# Editing a minibinder against Cmr5

The target is the bacterial CRISPR type III-B/RAMP module-associated protein Cmr5.

Target sequence: MENLDLKCAEVGKAIAGSSAADVGLLKKALGVLEEQGVYALFLFLKIQRKKNSEEIPSSCEDFLRQTPKDKPLLGAGDLWDGLKKLSENLDDLLFARDLLRQVFIYALYHQQAKSGE

Starting minibinder: MTRVEQAIAAFYRMRDRLRELAERYGLDGDEETIERAAKEVVASTVLPGLSEQEKPEYYQALQQ

This is the structural model for those sequences.
Amino acid sequence: MENLDLKCAEVGKAIAGSSAADVGLLKKALGVLEEQGVYALFLFLKIQRKKNSEEIPSSCEDFLRQTPKDKPLLGAGDLWDGLKKLSENLDDLLFARDLLRQVFIYALYHQQAKSGE
Amino acid sequence: MTRVEQAIAAFYRMRDRLRELAERYGLDGDEETIERAAKEVVASTVLPGLSEQEKPEYYQALQQ
Repeated sequence: MENLDLKCAEVGKAIAGSSAADVGLLKKALGVLEEQGVYALFLFLKIQRKKNSEEIPSSCEDFLRQTPKDKPLLGAGDLWDGLKKLSENLDDLLFARDLLRQVFIYALYHQQAKSGE
Repeated sequence: MTRVEQAIAAFYRMRDRLRELAERYGLDGDEETIERAAKEVVASTVLPGLSEQEKPEYYQALQQ
């Protein structure tokens, strides 16, 4: 059986390792996700101007394309078409939101641990 | 409204949404990045419905 909490932690750590990630950005991303949803989160992440900023939405995209292993939430092909299709199934959409929330919470933990040093 | 005109309208709607998102969450608004992202979304979600003759019309119209 797949351990989704561990996958969220691993993806969160990878996001926190990006030079584009900081506590401010990650808190804003969580705010967008909670207030506006998954599609808006990807829009928000794509309009970052910072160097290597594409690493963060790419990590989220890869995660959704691989998770759950037996029926990934994001299909192959174009990101925006896939997000539109994901939004057409409310249960899948809410599940994706919950997984991404956990990913960004773990990313925040890792980023805050770095700054606490 | 023609399909090309609909695509142009879709670009401006997406650009405006991205501007609102950037403003709401205190993101330093870089107009070039916002327009690039809007073009990416429209190219993905709208342009596949255009013919090969219609796509150049869309791109030319956005130059102005």

Every structure and binding effect described here was predicted by computation, not measured.

Step 1. The edit V41M changed a valine in the binder's second helix that lay against target W80. The variant ranked far lower than the starting design, which remained the reference, the best design so far. It could not be placed reliably on the target. Methionine is longer and more flexible than valine and may have overfilled the space beside the tryptophan.

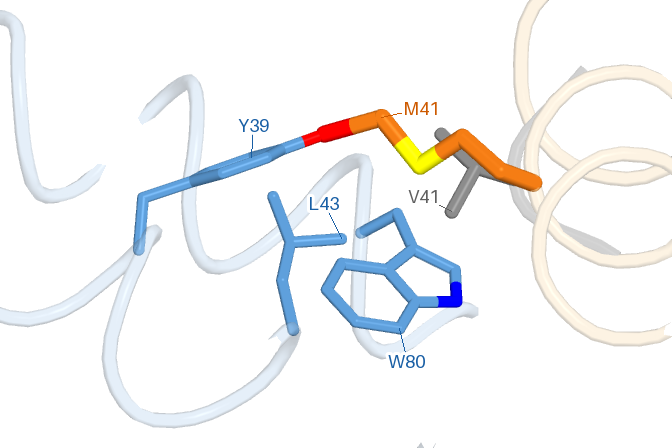
V41M near target Y39, L43 and W80, with the old side chain in gray, the new one in orange and target residues in blue. In every panel, a dashed line is a polar contact in that particular model; only those that persist from model to model count as bonds in the text.

Step 2. L21R replaced a first-helix leucine that touched target L43 and F44. By the score it was far inferior to the reference, and its position on the target was uncertain. Burying a charge against two nonpolar side chains is costly, which probably explains the loss.

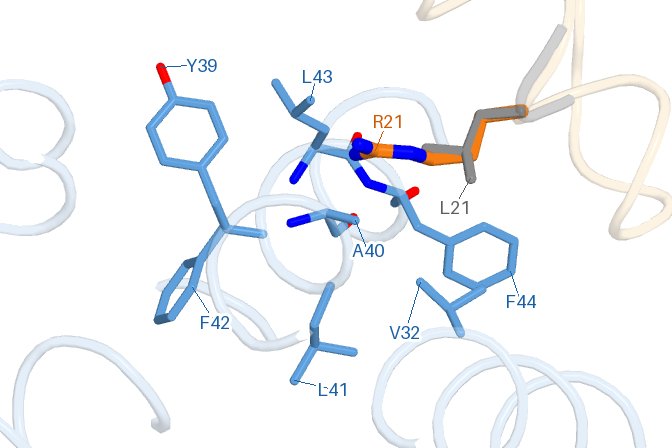
L21R, overlaid on the earlier design's pose, near target V32, L43 and F44.

Step 3. In the second helix, T33D changed a threonine that rested on target I47. This design ranked higher and became the reference. The aspartate lay against target R49, where a negative charge plausibly suited the arginine, although no salt bridge was modelled between them. Binder R17 and Y25 gained hydrogen bonds to target Q36, and binder D28 gained a backbone hydrogen bond to target Q48. Some contacts with target K28, L43 and F44 were lost, so the benefit may have come from a wider resettling.

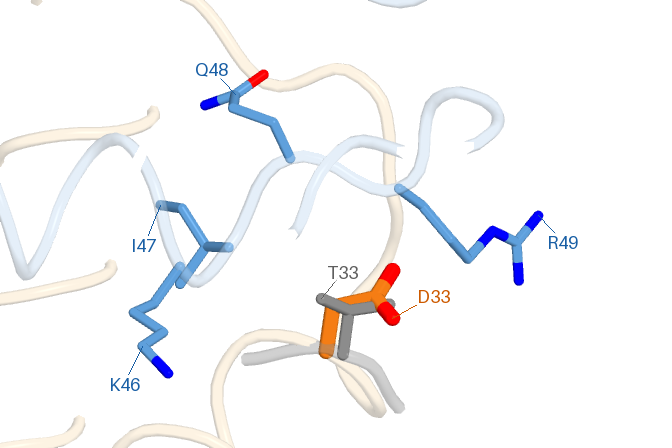
T33D with target K46, I47, Q48 and R49.

Step 4. Y25W replaced a first-helix tyrosine that touched target V32, E35, Q36 and F44 and hydrogen-bonded to E35 and Q36. The variant ranked far below the reference. Tryptophan kept a bond to Q36 and reached target K28 and G31, but lost the E35 bond and the F44 contact. Tyrosine's compact ring and hydroxyl tip seemed better matched to this partly polar surface.

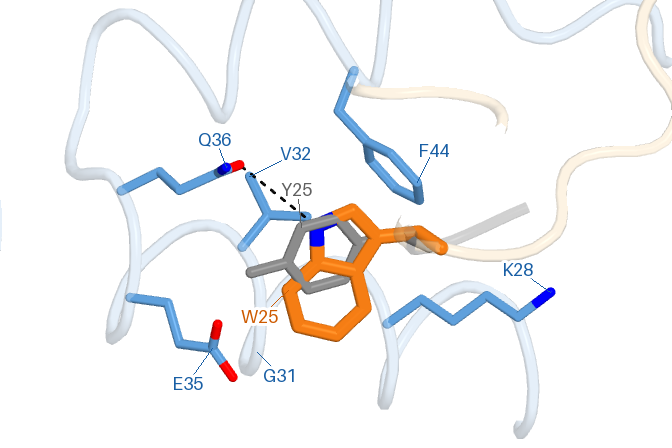
Y25W with target K28, G31, V32, E35, Q36 and F44.

Step 5. G29L added a side chain to the loop between the binder's first two helices, where glycine only grazed target I47 and R49. The result was far inferior by the score, with no dependable bound arrangement. Leucine was probably too bulky for a loop running so close to the target.

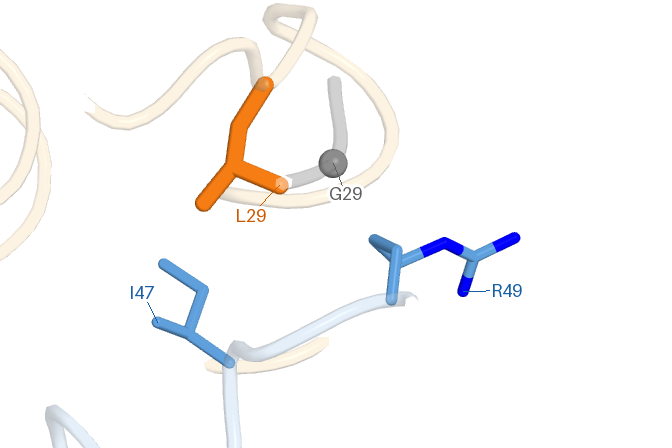
G29L beside target I47 and R49.

Step 6. L21K, R24P, Y25R and D30K were made together. Binder L21 had touched target L43, R24 had skimmed target Q36, Y25 had bonded to target E35 and Q36, and D30 had no consistent partner. The combination ranked far lower, and its placement was uncertain. A buried lysine, a proline in a helix and the missing tyrosine were all plausible causes, but they could not be separated.

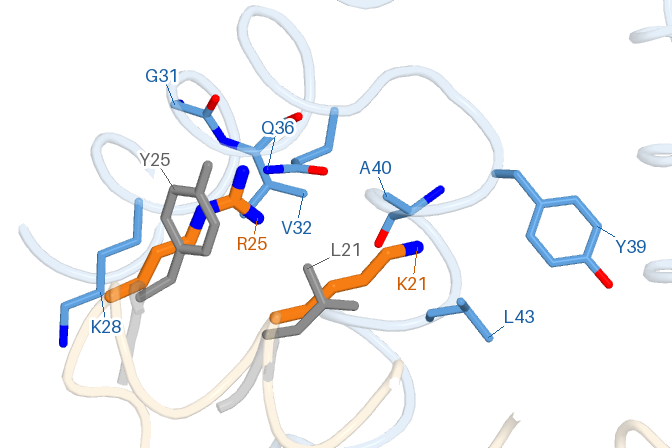
Y25R and L21K, overlaid on the earlier design's pose, near target V32, Q36 and L43.

Step 7. This step combined Y25L, D33T, V41L and L62M. The first three original residues met the target around E35, R49 and W80, respectively, while L62, in the third helix, made no lasting contact. The reference was far superior by the score, and the variant had no trustworthy pose. Removing the tyrosine's hydroxyl, undoing step 3 and reshaping position 41 could each have contributed.

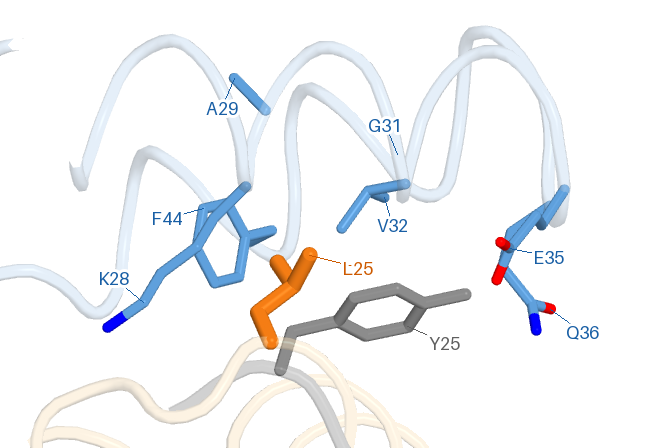
Y25L, overlaid on the earlier design's pose, near target V32, E35, Q36 and F44.

Step 8. Y25L was joined by D28E, D33V and S44E. Binder Y25 had bonded to target E35 and Q36, D28 had made backbone hydrogen bonds with target Q48 and R49, D33 had touched R49, and S44 had bonded to target D78 beside W80. The variant ranked far lower and could not be positioned with confidence. Glutamate at 44 may have repelled D78, though any of the edits could have been responsible.

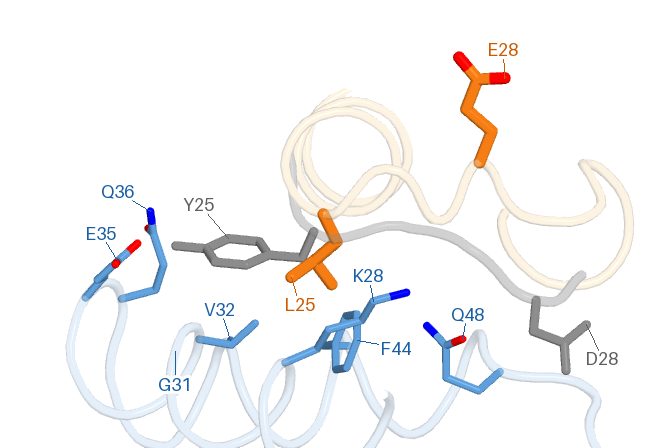
Y25L and D28E, overlaid on the earlier design's pose, near target E35, Q36, F44 and Q48.

Step 9. L18Y changed a first-helix leucine in contact with target L43 and I47. It proved far inferior by the score, and no reliable complex emerged. This aliphatic patch likely had neither room for a rigid ring nor a partner for its hydroxyl.

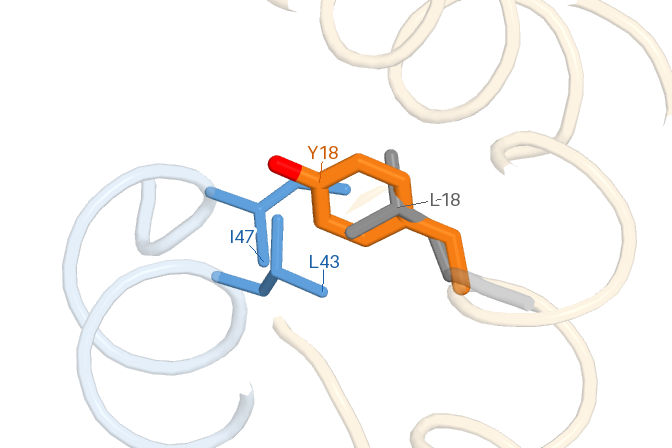
L18Y with target L43 and I47.

Step 10. The edits were L18W, G29E, E40L and S44L. Binder L18 had touched target L43 and I47, and G29 had brushed I47 and R49. Binder E40 had formed a salt bridge with target K46 and a hydrogen bond to W80, while S44 had bonded to target D78. Together the edits ranked far below the reference, leaving the pose unresolved. They added bulk and removed polar partners at once, so no single cause could be assigned.

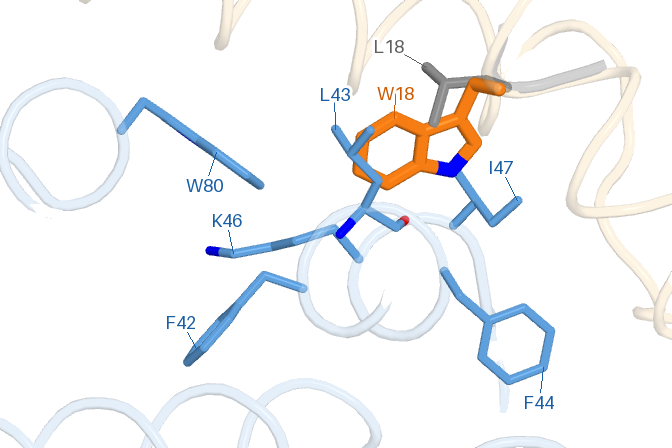
L18W, overlaid on the earlier design's pose, near target L43, F44 and I47.

Step 11. I34W enlarged a second-helix residue that leaned on target I47. By the score, this design was far inferior. Tryptophan still touched I47, but binder Y25 and D28 lost their hydrogen bonds to target Q36 and Q48, and the binder's loop picked up other contacts. The large ring may have nudged the loop out of position.

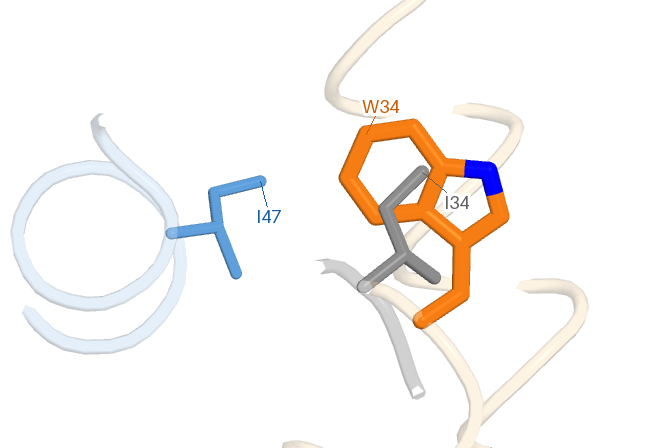
I34W beside target I47.

Step 12. A37V changed a second-helix alanine that only just reached target I47. The variant was superior by the score and became the reference, carrying T33D with it. Valine nestled against both I47 and target K46, apparently filling a small gap with its extra methyl groups. Binder D28 also gained a salt bridge with target K50, and binder R36 a hydrogen bond to the K46 backbone.

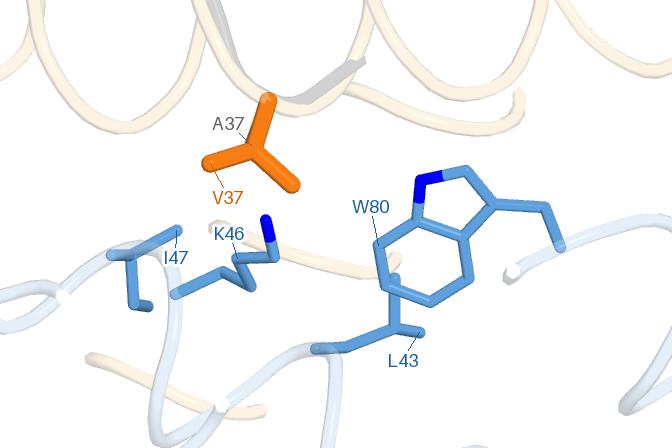
A37V with target L43, K46, I47 and W80.

Step 13. S44A removed the hydroxyl from a second-helix serine that bonded to target D78 and touched W80. It ranked lower than the reference. Alanine stayed in contact with both residues but could not donate the side-chain hydrogen bond, a likely reason for the decline. Bonds to target Q36 and Q48 also disappeared.

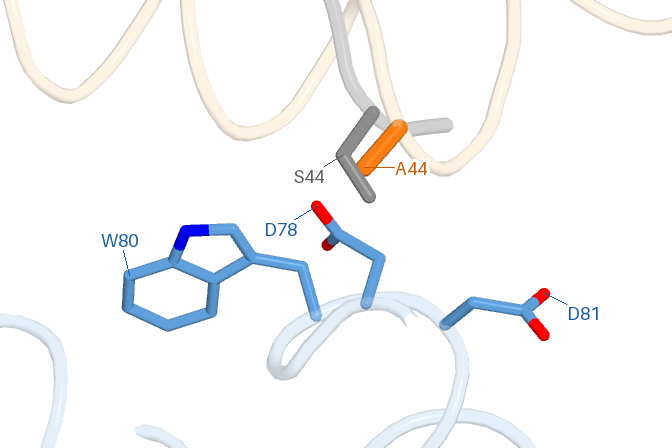
S44A with target D78, W80 and D81.

Step 14. E40M replaced the second-helix glutamate that paired with target K46 and hydrogen-bonded to W80. The design ranked far lower. Methionine still lay against W80 but made neither polar interaction. Its length is similar to glutamate's, which suggested that the carboxylate was what mattered.

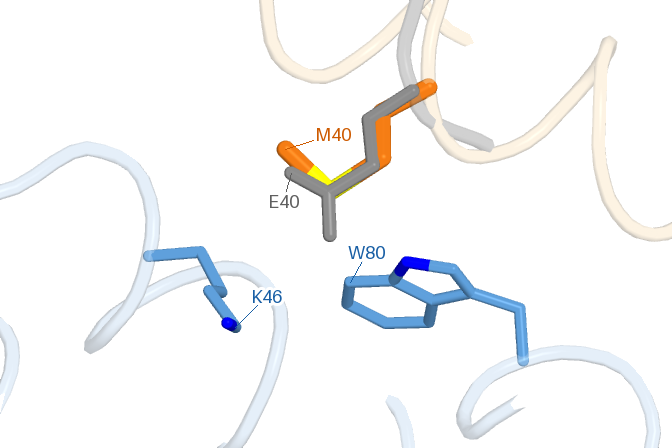
E40M with target K46 and W80.

Step 15. R24M changed a first-helix arginine that made only glancing contact with target Q36. The variant was inferior by the score. Methionine touched Q36 just as lightly, so the local contacts did not explain the result. Hydrogen bonds from other binder residues to target Q36 and Q48 were lost, and attraction to nearby target E35 may have gone with the charge.

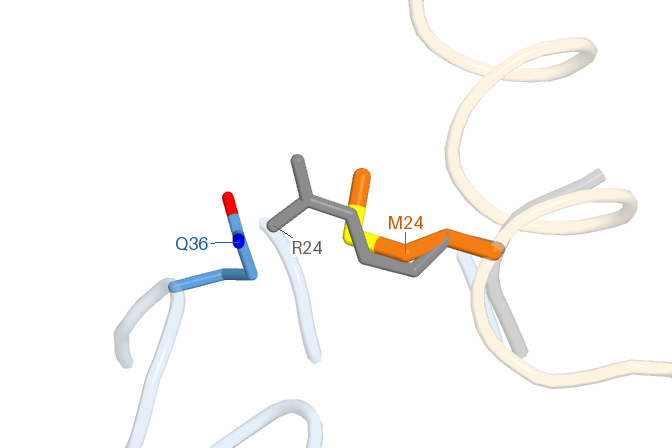
R24M beside target Q36.

Step 16. V41I added one carbon to the binder valine that met target W80. The variant ranked far beneath the reference. Isoleucine kept the W80 contact, but distant hydrogen bonds to target Q36 and Q48 were lost. Together with step 1, this suggested a snug site where extra bulk shifted the binder.

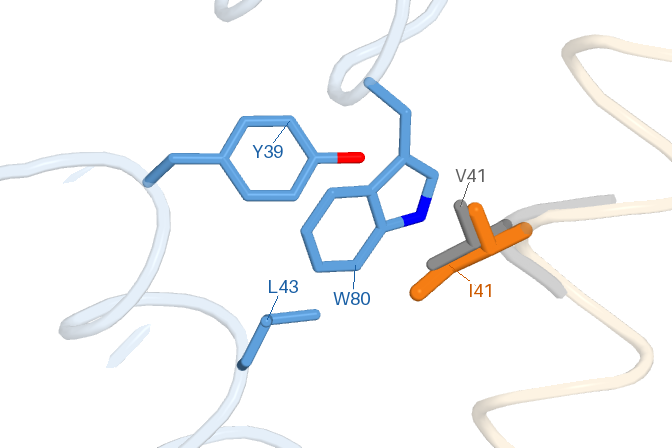
V41I with target Y39, L43 and W80.

Step 17. G29A added a methyl group to the binder's loop glycine, which was in faint contact with target I47. It ranked about level with the reference and was not kept. Alanine made fuller contact with I47, while backbone hydrogen bonds to target Q48 were lost, so gains and losses may have cancelled. Unlike leucine, it appeared small enough to fit.

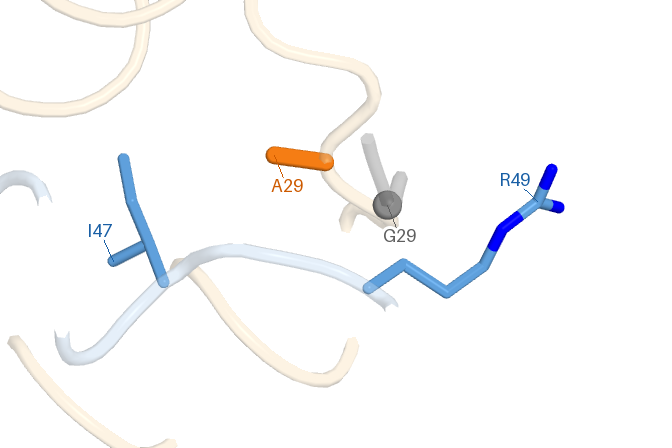
G29A with target I47 and R49.

Step 18. L27A, G29A, E35R and L62I were made together. In the binder's loop, L27 had rested on target I47 and G29 had grazed it, while binder E35 and L62 had no regular target contact. The combination ranked higher, and all four edits were kept. Both alanines met I47, A27 also reached target F44, and R35 and I62 still had no steady partner. Binder L21 regained F44, binder G26 switched its backbone bond from target Q48 to K28, and binder D28 lost target K50. Trimming position 27 may have let the loop sit closer, but only G29A had been tested alone, without benefit, so no one edit could be credited.

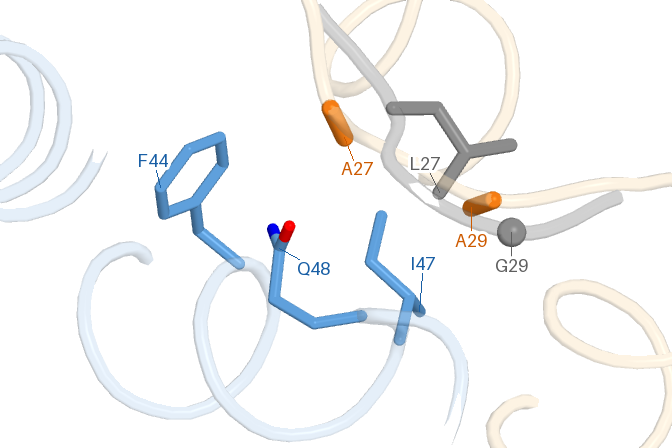
L27A and G29A with target F44, I47 and Q48.

The design from step 18 was the best overall. It carried L27A, G29A, T33D, E35R, A37V and L62I, had a confidently predicted interface and ranked far higher than the starting design.

Final minibinder: MTRVEQAIAAFYRMRDRLRELAERYGADADEEDIRRVAKEVVASTVLPGLSEQEKPEYYQAIQQ

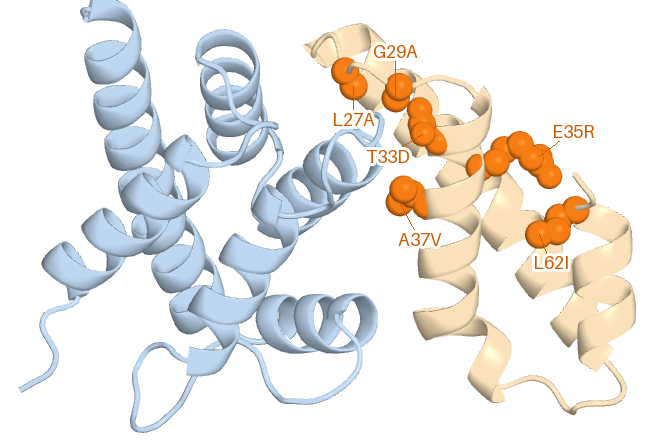
The whole final complex, with the target in pale blue, the binder in pale orange and the side chains that differ from the start as orange spheres.

The predictions favored a binder that covered the target's nonpolar L43, F44 and I47 with closely fitted aliphatic side chains: leucine at binder positions 18 and 21 and valine at 37, with alanine accepted at 27 and 29. Target W80 was best met by valine at binder position 41.

Around that core, they favored matched polar groups. Binder Y25 supplied a ring for target V32 and F44 along with hydrogen bonds to E35 and Q36. Binder E40 offered a carboxylate to target K46 and W80, and binder S44 a small hydrogen-bond donor to target D78. Aspartate at binder position 33 suited target R49, and arginine was preferred at 24, where it paired with target E35 in the final model.

The changes to avoid, by these predictions, were a charge at binder position 21, large side chains at 18, 29 or 34, even slight growth at 41, replacement of Y25, and loss of the polar groups at 24, 40 and 44.